Designing an antibody against a helix-turn-helix domain protein

The target is a helix-turn-helix domain protein from Actinomycetes: MDTRITPAVVPERHLYRIPEAIRLLSMSRSVIYEQIRAGRLATVKQGRTRLVPAIAINQYVELLMSESGGSYGEAA

The starting binder is an antibody Fv, with its heavy (HC) and light (LC) chains each numbered sequentially: VH: QVQLVQSGAEVKKPGASVKVSCKASGYTYHDPHDSWVRQAPGQGLEWMGWILRDFDVHSYNQKLQGRVTMTTDTSTSTAYMELRSLRSDDTAVYYCARSSLSASDSREYWGQGTLVTVSS VL: DIVMTQSPDSLAVSLGERATINCKSSQSIISIPPWNELITWYQQKPGQPPKLLIYWNTKRASGVPDRFSGSGSGTDFTLTISSLQAEDVAVYYCQSQENMKVTFGQGTKLEIK

Co-folded model of the target and the binder:
Amino acid sequence: MDTRITPAVVPERHLYRIPEAIRLLSMSRSVIYEQIRAGRLATVKQGRTRLVPAIAINQYVELLMSESGGSYGEAA
Amino acid sequence: QVQLVQSGAEVKKPGASVKVSCKASGYTYHDPHDSWVRQAPGQGLEWMGWILRDFDVHSYNQKLQGRVTMTTDTSTSTAYMELRSLRSDDTAVYYCARSSLSASDSREYWGQGTLVTVSS
Amino acid sequence: DIVMTQSPDSLAVSLGERATINCKSSQSIISIPPWNELITWYQQKPGQPPKLLIYWNTKRASGVPDRFSGSGSGTDFTLTISSLQAEDVAVYYCQSQENMKVTFGQGTKLEIK
């Protein structure tokens, strides 16, 4: 048992399909596509498929939790 | 350097179709969407539609009455816009655009425009 | 569908003076915290494609001088040029995105007085 290794070097779920991202972000399907088009919600390509990376979801959640979330123009 | 190069000018008769191409060069085609905008002579900009690559998702201007189809060929970095059942009021310069927007980067590229003239 | 109405249709401003272009939407444009409205401003010079100036309502695009700024909320949005330069002569368009649809305003011509 190795307790010195940092566990989450690669999270168990790295990438999410759109239905999963909808649930995790509490956004409608059209809103998610709008934020992807606007460049606010990052996506990555895995093979031929575009998916939402866990880090993009986490960044959104962290920004929402921030009291000083910066200017609105710096979100995403 | 990134360039969007569009196909050449076209003259069409009412009822015909036109397919305008927009080829990206200068880097790997990573941006998630393509947009098409047209501008009639002496008029303002009119949005035609956008497509999200790799999601099979699109949105078209309803005023085009289902006459428009946008596709992408990622192997050639080329976007296409087809407008069917042409009318004389479809005479315009047709632009393609793509963008890479984020909090730290805001690159947007436009093609040179393609004049489509519809006349009997 | 949303209608974007710009005012004025044309505007003449002396060099170094402030230019203000307004854009009004027929419906409130939704802000999704922490993100602001999907409002975009473009500049277009004759014979050229549009150039991105402002995106996400208030953020200047790369290479756009800081004399350009966007502001507003709800139904009322503004592009401000704090000190007009000769190269700012152009037609300016606002653009909104809502419900997956995109709408341009009719444009405002800006000239040197």

All structures and effects described here come from computation, and none was measured in an experiment.

What happens with HC L101F/LC N36K, given that HC Leu101 rests against target Ala38 and LC Asn36 grazes target Arg40? The pair is expected to reduce affinity greatly. No reliable bound structure emerges, so we cannot tell whether the larger ring, the added charge or both are responsible. The starting antibody remains the working design.

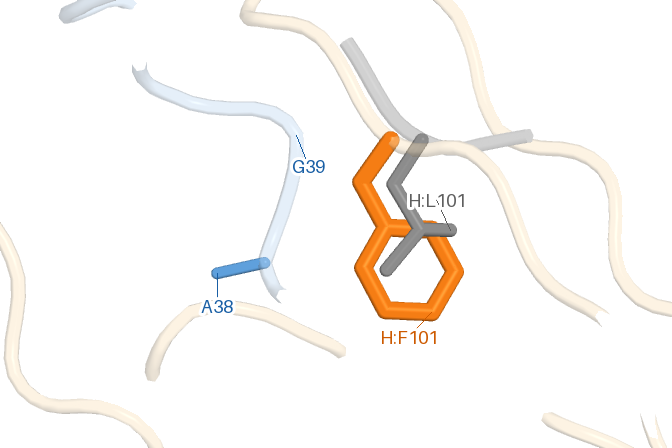
HC L101F is overlaid on the earlier pose near target Ala38 and Gly39, with the old side chain gray, the new one orange and target residues blue. Throughout, dashed lines are the polar contacts of just the one model drawn; the text goes by what most predictions agree on, which may be fewer bonds.

HC His33 lies against target Arg37, and HC Asp54 forms salt bridges with target Lys45 and Arg50. What does HC H33G/D54G do? It brings a large predicted loss, and the antibody can no longer be placed with confidence. Glycine has no side chain and makes a backbone more flexible, so lost contacts and looser loops may both contribute.

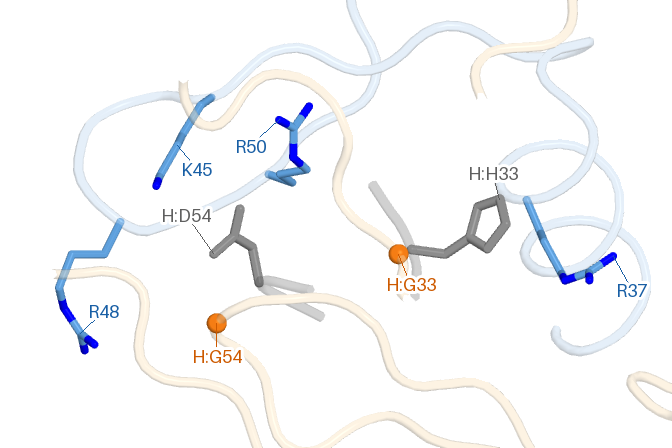
HC H33G/D54G is overlaid on the earlier pose with target Arg37, Lys45, Arg48 and Arg50.

How about LC W35Y/N99H, where Trp35 brushes target Arg40 and Tyr72, and the Asn99 backbone hydrogen-bonds to target Glu34? This candidate is expected to hurt badly. It gives no dependable complex, and the old contacts do not explain so large an effect.

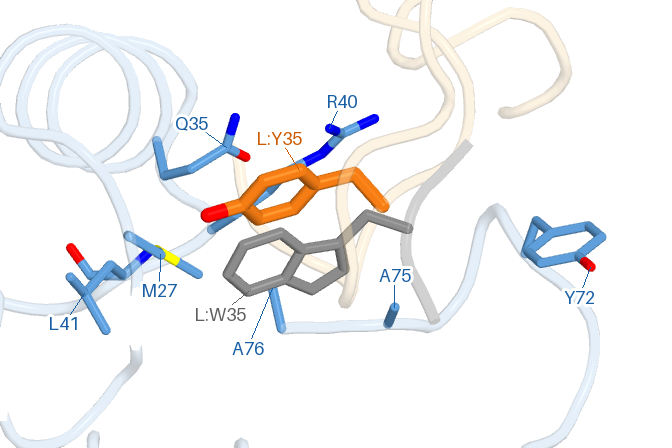
LC W35Y is overlaid on the earlier pose among target residues including Gln35, Arg40 and Tyr72.

HC His33 touches target Arg37, while LC Gln97 hydrogen-bonds to that arginine and lies against target Glu34. What would you expect of HC H33N/LC Q97E? The pair is expected to enhance affinity and enters the working design. HC Asn33 hydrogen-bonds to both the backbone and side chain of Arg37, and LC Glu97 forms a salt bridge with it. These additions probably outweigh the loss of a hydrogen bond from HC Ser35 to Arg37 and the repulsion between Glu97 and Glu34, though neither mutation can be credited alone.

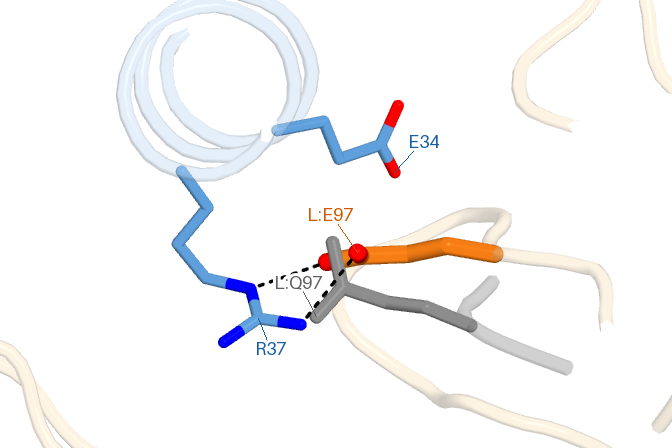
LC Q97E is shown with target Glu34 and Arg37.

Does HC D56G matter, when Asp56 has no lasting contact with the target? Predicted affinity is essentially unchanged, so the aspartate stays. Glycine makes no stable contact either, suggesting that this side chain contributes little.

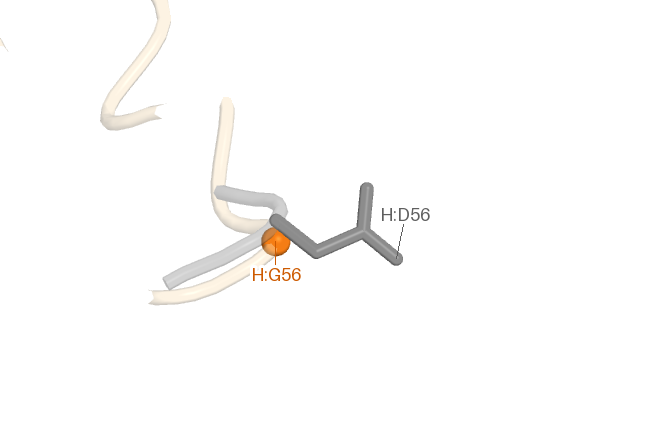
HC D56G is shown with no target residue near enough to draw.

HC Leu52 sits against target Tyr33 and Arg37. LC Trp56 hydrogen-bonds to the backbone of target Ala38 and covers that residue along with Gly39, Arg40 and Leu63. How does HC L52D/LC W56H fare? The predicted loss is large, with no trustworthy bound arrangement. Both replacements are more polar and offer less surface for packing, which may be the cause.

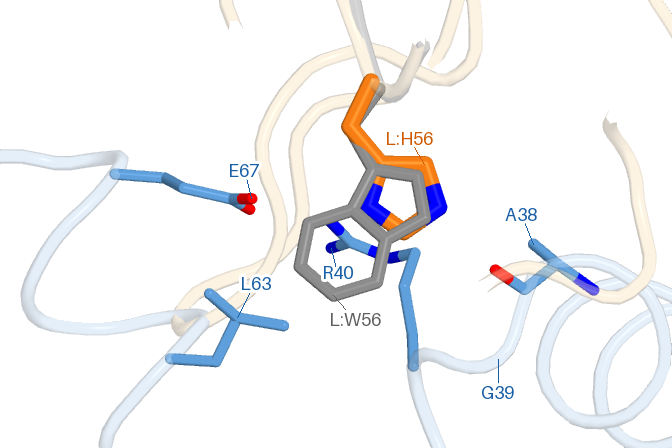
LC W56H is overlaid on the earlier pose beside target Ala38, Gly39, Arg40 and Leu63.

What of HC L52F/LC N99D, which alters the leucine on target Tyr33 and Arg37 and the asparagine whose backbone bonds to target Glu34? This pair is expected to reduce affinity and is set aside. HC Phe52 additionally reaches target Ile36, LC Asp99 keeps the backbone bond, and LC Asn36 settles against target Arg40. However, HC Asn33 loses its bond to the Arg37 backbone. The ring may disturb its neighbors, or the new acid may be unwelcome near Glu34.

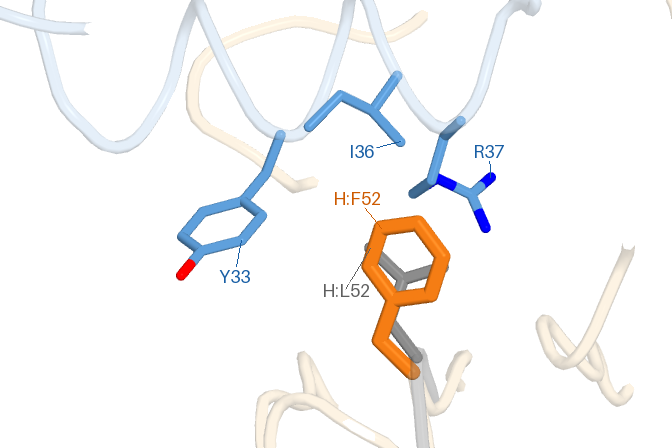
HC L52F is shown with target Tyr33, Ile36 and Arg37.

HC Asp105, in the third heavy-chain binding loop, makes no persistent target contact. What follows from HC D105V? It is expected to reduce affinity sharply. Valine does not engage the target either, but LC Trp56 loses contact with target Gly39. That scarcely explains the size of the effect; perhaps the aspartate helps hold the loop in shape.

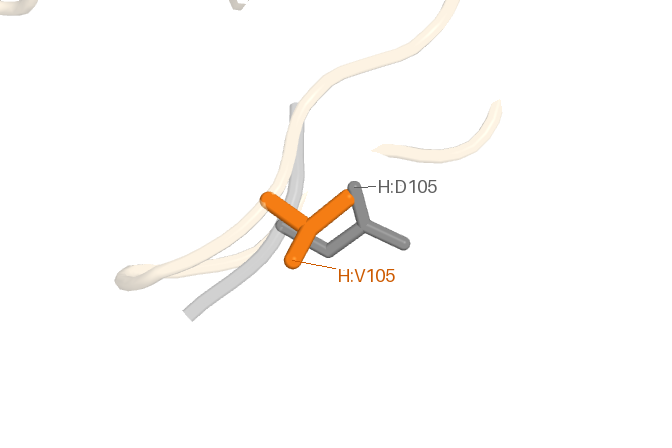
HC D105V is shown with no target residue in drawing range.

With HC Trp50 lying against target Arg37 and HC Asp54 paired with target Lys45 and Arg50, what will HC W50E/D54Q do? The result is a large predicted loss, and no convincing complex forms. Although glutamate could pair with arginine, it lacks tryptophan's broad face, and neutral glutamine cannot make salt bridges. Either change could account for the result.

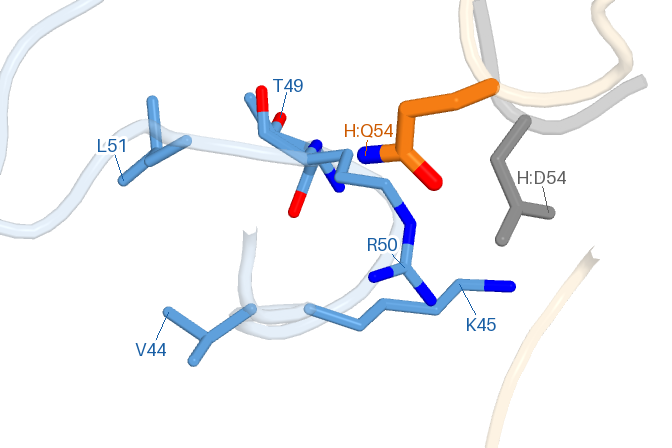
HC D54Q is overlaid on the earlier pose near target residues including Lys45 and Arg50.

Suppose the candidate is HC L101Y/LC E98D, changing a leucine that rests on target Ala38 and a glutamate that only skims target Glu34. Which way does it go? Predicted affinity holds about level, and neither mutation is kept. Both new residues retain the old contacts. Elsewhere, LC Ile32 meets target Gln35 and LC Asn36 meets target Arg40, while LC Trp35 leaves target Leu64, changes that may cancel out. An aromatic ring thus seems tolerable at HC position 101, a caution against blaming the earlier phenylalanine for its bulk.

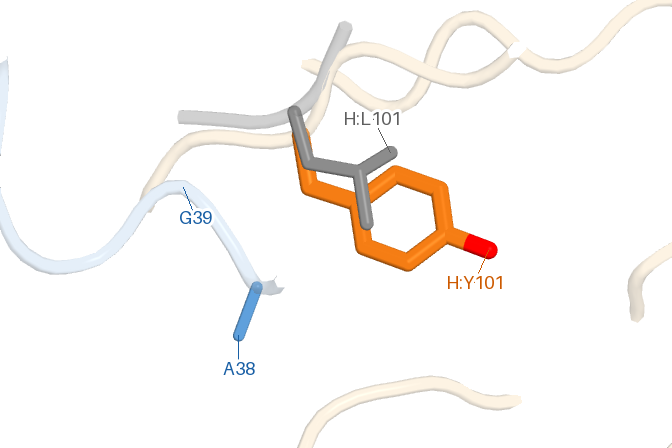
HC L101Y is shown beside target Ala38 and Gly39.

HC Phe55 nestles among target Ile18, Tyr33, Ile36, Thr43 and Arg50. What is the effect of HC F55D? It gives a predicted gain and is carried forward. Asp55 keeps contact with Tyr33 and Arg50 and forms a salt bridge to the latter, while HC Asp54 and the HC His30 backbone let go of that arginine. A well-placed negative charge appears to suit this basic patch better than the ring's wider packing.

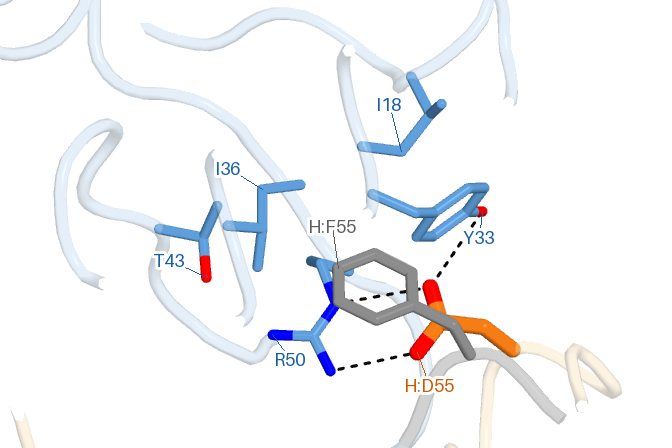
HC F55D is shown with target Ile18, Tyr33, Ile36, Thr43 and Arg50.

In the working design, LC Trp35 touches target Leu64 and LC Glu37 has no regular partner on the target. What comes of LC W35R/E37K? The pair is expected to help, and both mutations are kept. LC Arg35 hydrogen-bonds to target Ser30 and forms a salt bridge with target Glu34, while LC Lys37 lies against target Arg40 and Glu67. LC Pro34 also gains contact with target Gln35, and LC Leu38 leaves target Ala38. Positive charge probably suits this loop because of the nearby target glutamates, but each mutation's share is unknown.

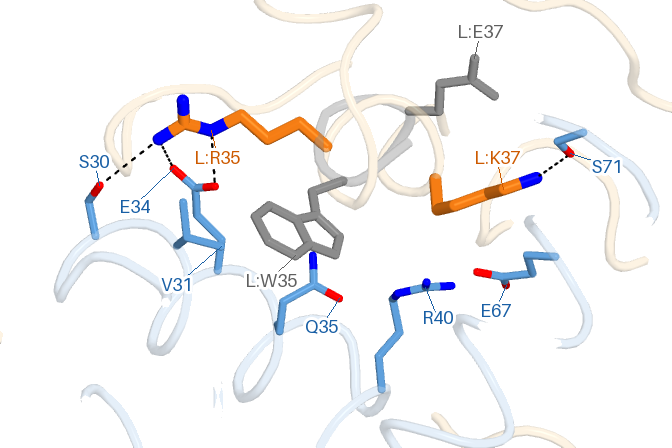
LC W35R/E37K is shown with target residues including Ser30, Glu34, Arg40 and Glu67.

How does HC L52D/LC W56H behave in this setting, with the leucine on target Tyr33 and Arg37 and the tryptophan on target Ala38, Gly39, Arg40 and Leu63? Again it is expected to hurt severely. The antibody shifts, and HC Asp52 trades the leucine's partners for a salt bridge with target Arg50. LC His56 keeps the Ala38 backbone bond but loses Gly39 and Leu63. HC Asp54 loses a salt bridge to target Arg48, and LC Arg35 its bonds to target Ser30 and Glu34. The new charge pair apparently cannot repay this wider disruption.

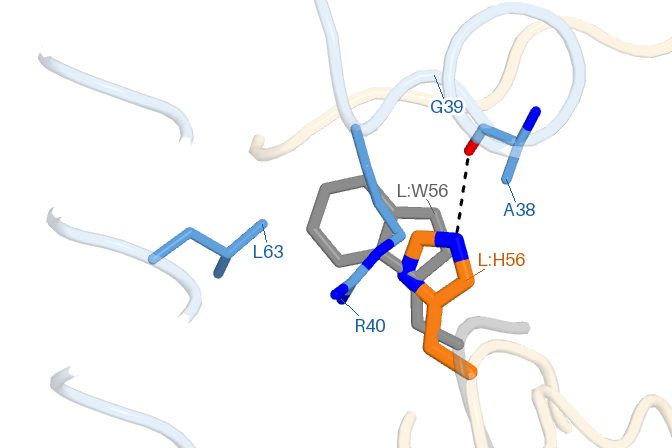
LC W56H is shown with target Ala38, Gly39, Arg40 and Leu63.

HC Leu101 now makes only glancing contact with target Ala38 and Gly39. What does HC L101P bring? A large loss is predicted. Proline just reaches Gly39, and the antibody moves, separating HC Asp54 from target Arg48, LC Arg35 from target Ser30, and LC Lys37 from target Arg40. Since tyrosine seemed acceptable here, proline's constraint on the backbone is the likelier cause.

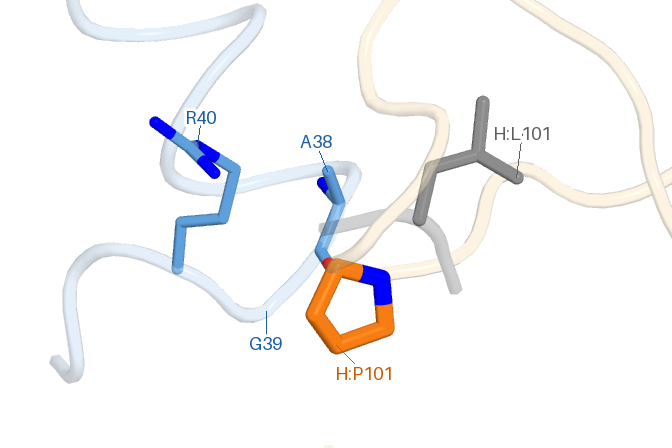
HC L101P is shown near target Ala38, Gly39 and Arg40, with the old binder overlaid on the new pose.

And what about LC N36R, at an asparagine that now lacks any consistent target contact? No appreciable change in affinity is expected, and the working design stands. The arginine finds no lasting partner, which probably explains this, although LC Glu97 no longer has its charge close to target Glu34.

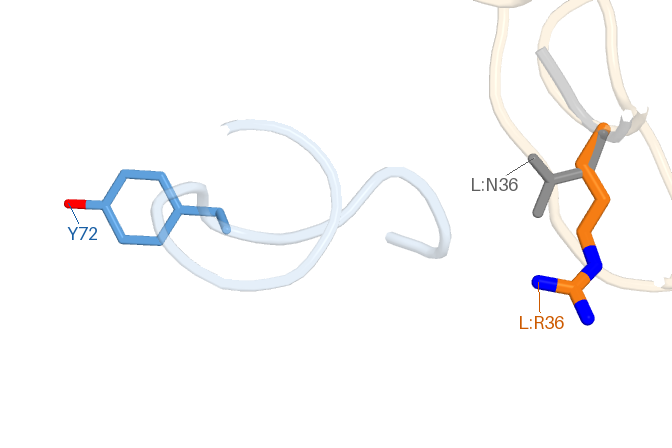
LC N36R is shown with target Tyr72.

The best design overall carries HC H33N/F55D and LC W35R/E37K/Q97E, a large predicted gain over the start: VH: QVQLVQSGAEVKKPGASVKVSCKASGYTYHDPNDSWVRQAPGQGLEWMGWILRDDDVHSYNQKLQGRVTMTTDTSTSTAYMELRSLRSDDTAVYYCARSSLSASDSREYWGQGTLVTVSS VL: DIVMTQSPDSLAVSLGERATINCKSSQSIISIPPRNKLITWYQQKPGQPPKLLIYWNTKRASGVPDRFSGSGSGTDFTLTISSLQAEDVAVYYCQSEENMKVTFGQGTKLEIK

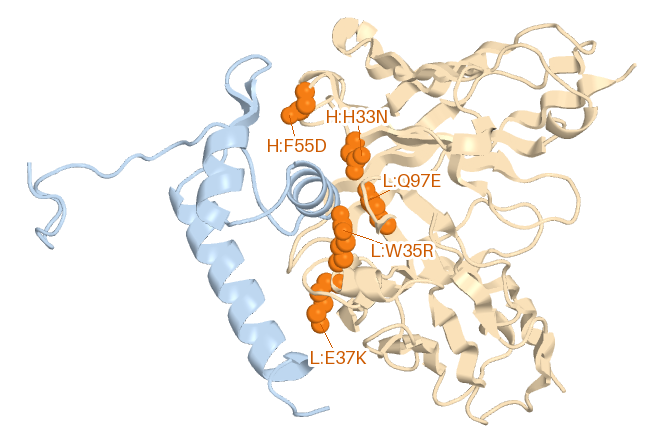
The final complex is shown with the target pale blue, the binder pale orange and the mutated side chains as orange spheres.

What, then, does this target want? Around target Arg37, the predictions favor a hydrogen-bonding asparagine at HC 33, an acid at LC 97, and packing from HC Trp50 and Leu52. For the basic patch of target Lys45, Arg48 and Arg50, they favor acids, supplied by HC Asp31, Asp54 and Asp55. Target Glu34 takes backbone hydrogen bonds from LC Asn99 and Met100, and basic residues at LC 35 and 37, tested only together, are favored facing target Glu34 and Glu67. A large aromatic at LC 56 bonds to the backbone of target Ala38 and covers the neighboring surface.

The predictions argue against proline at HC 101 and valine at HC 105, even though these positions have little contact with the target. On the less direct evidence of paired mutations, they also discourage removing the charge of HC Asp54 or replacing HC Trp50, HC Leu52, LC Trp56 or LC Asn99. Overall, they favor matching the target's charges while preserving the central packing and the shape of the loops.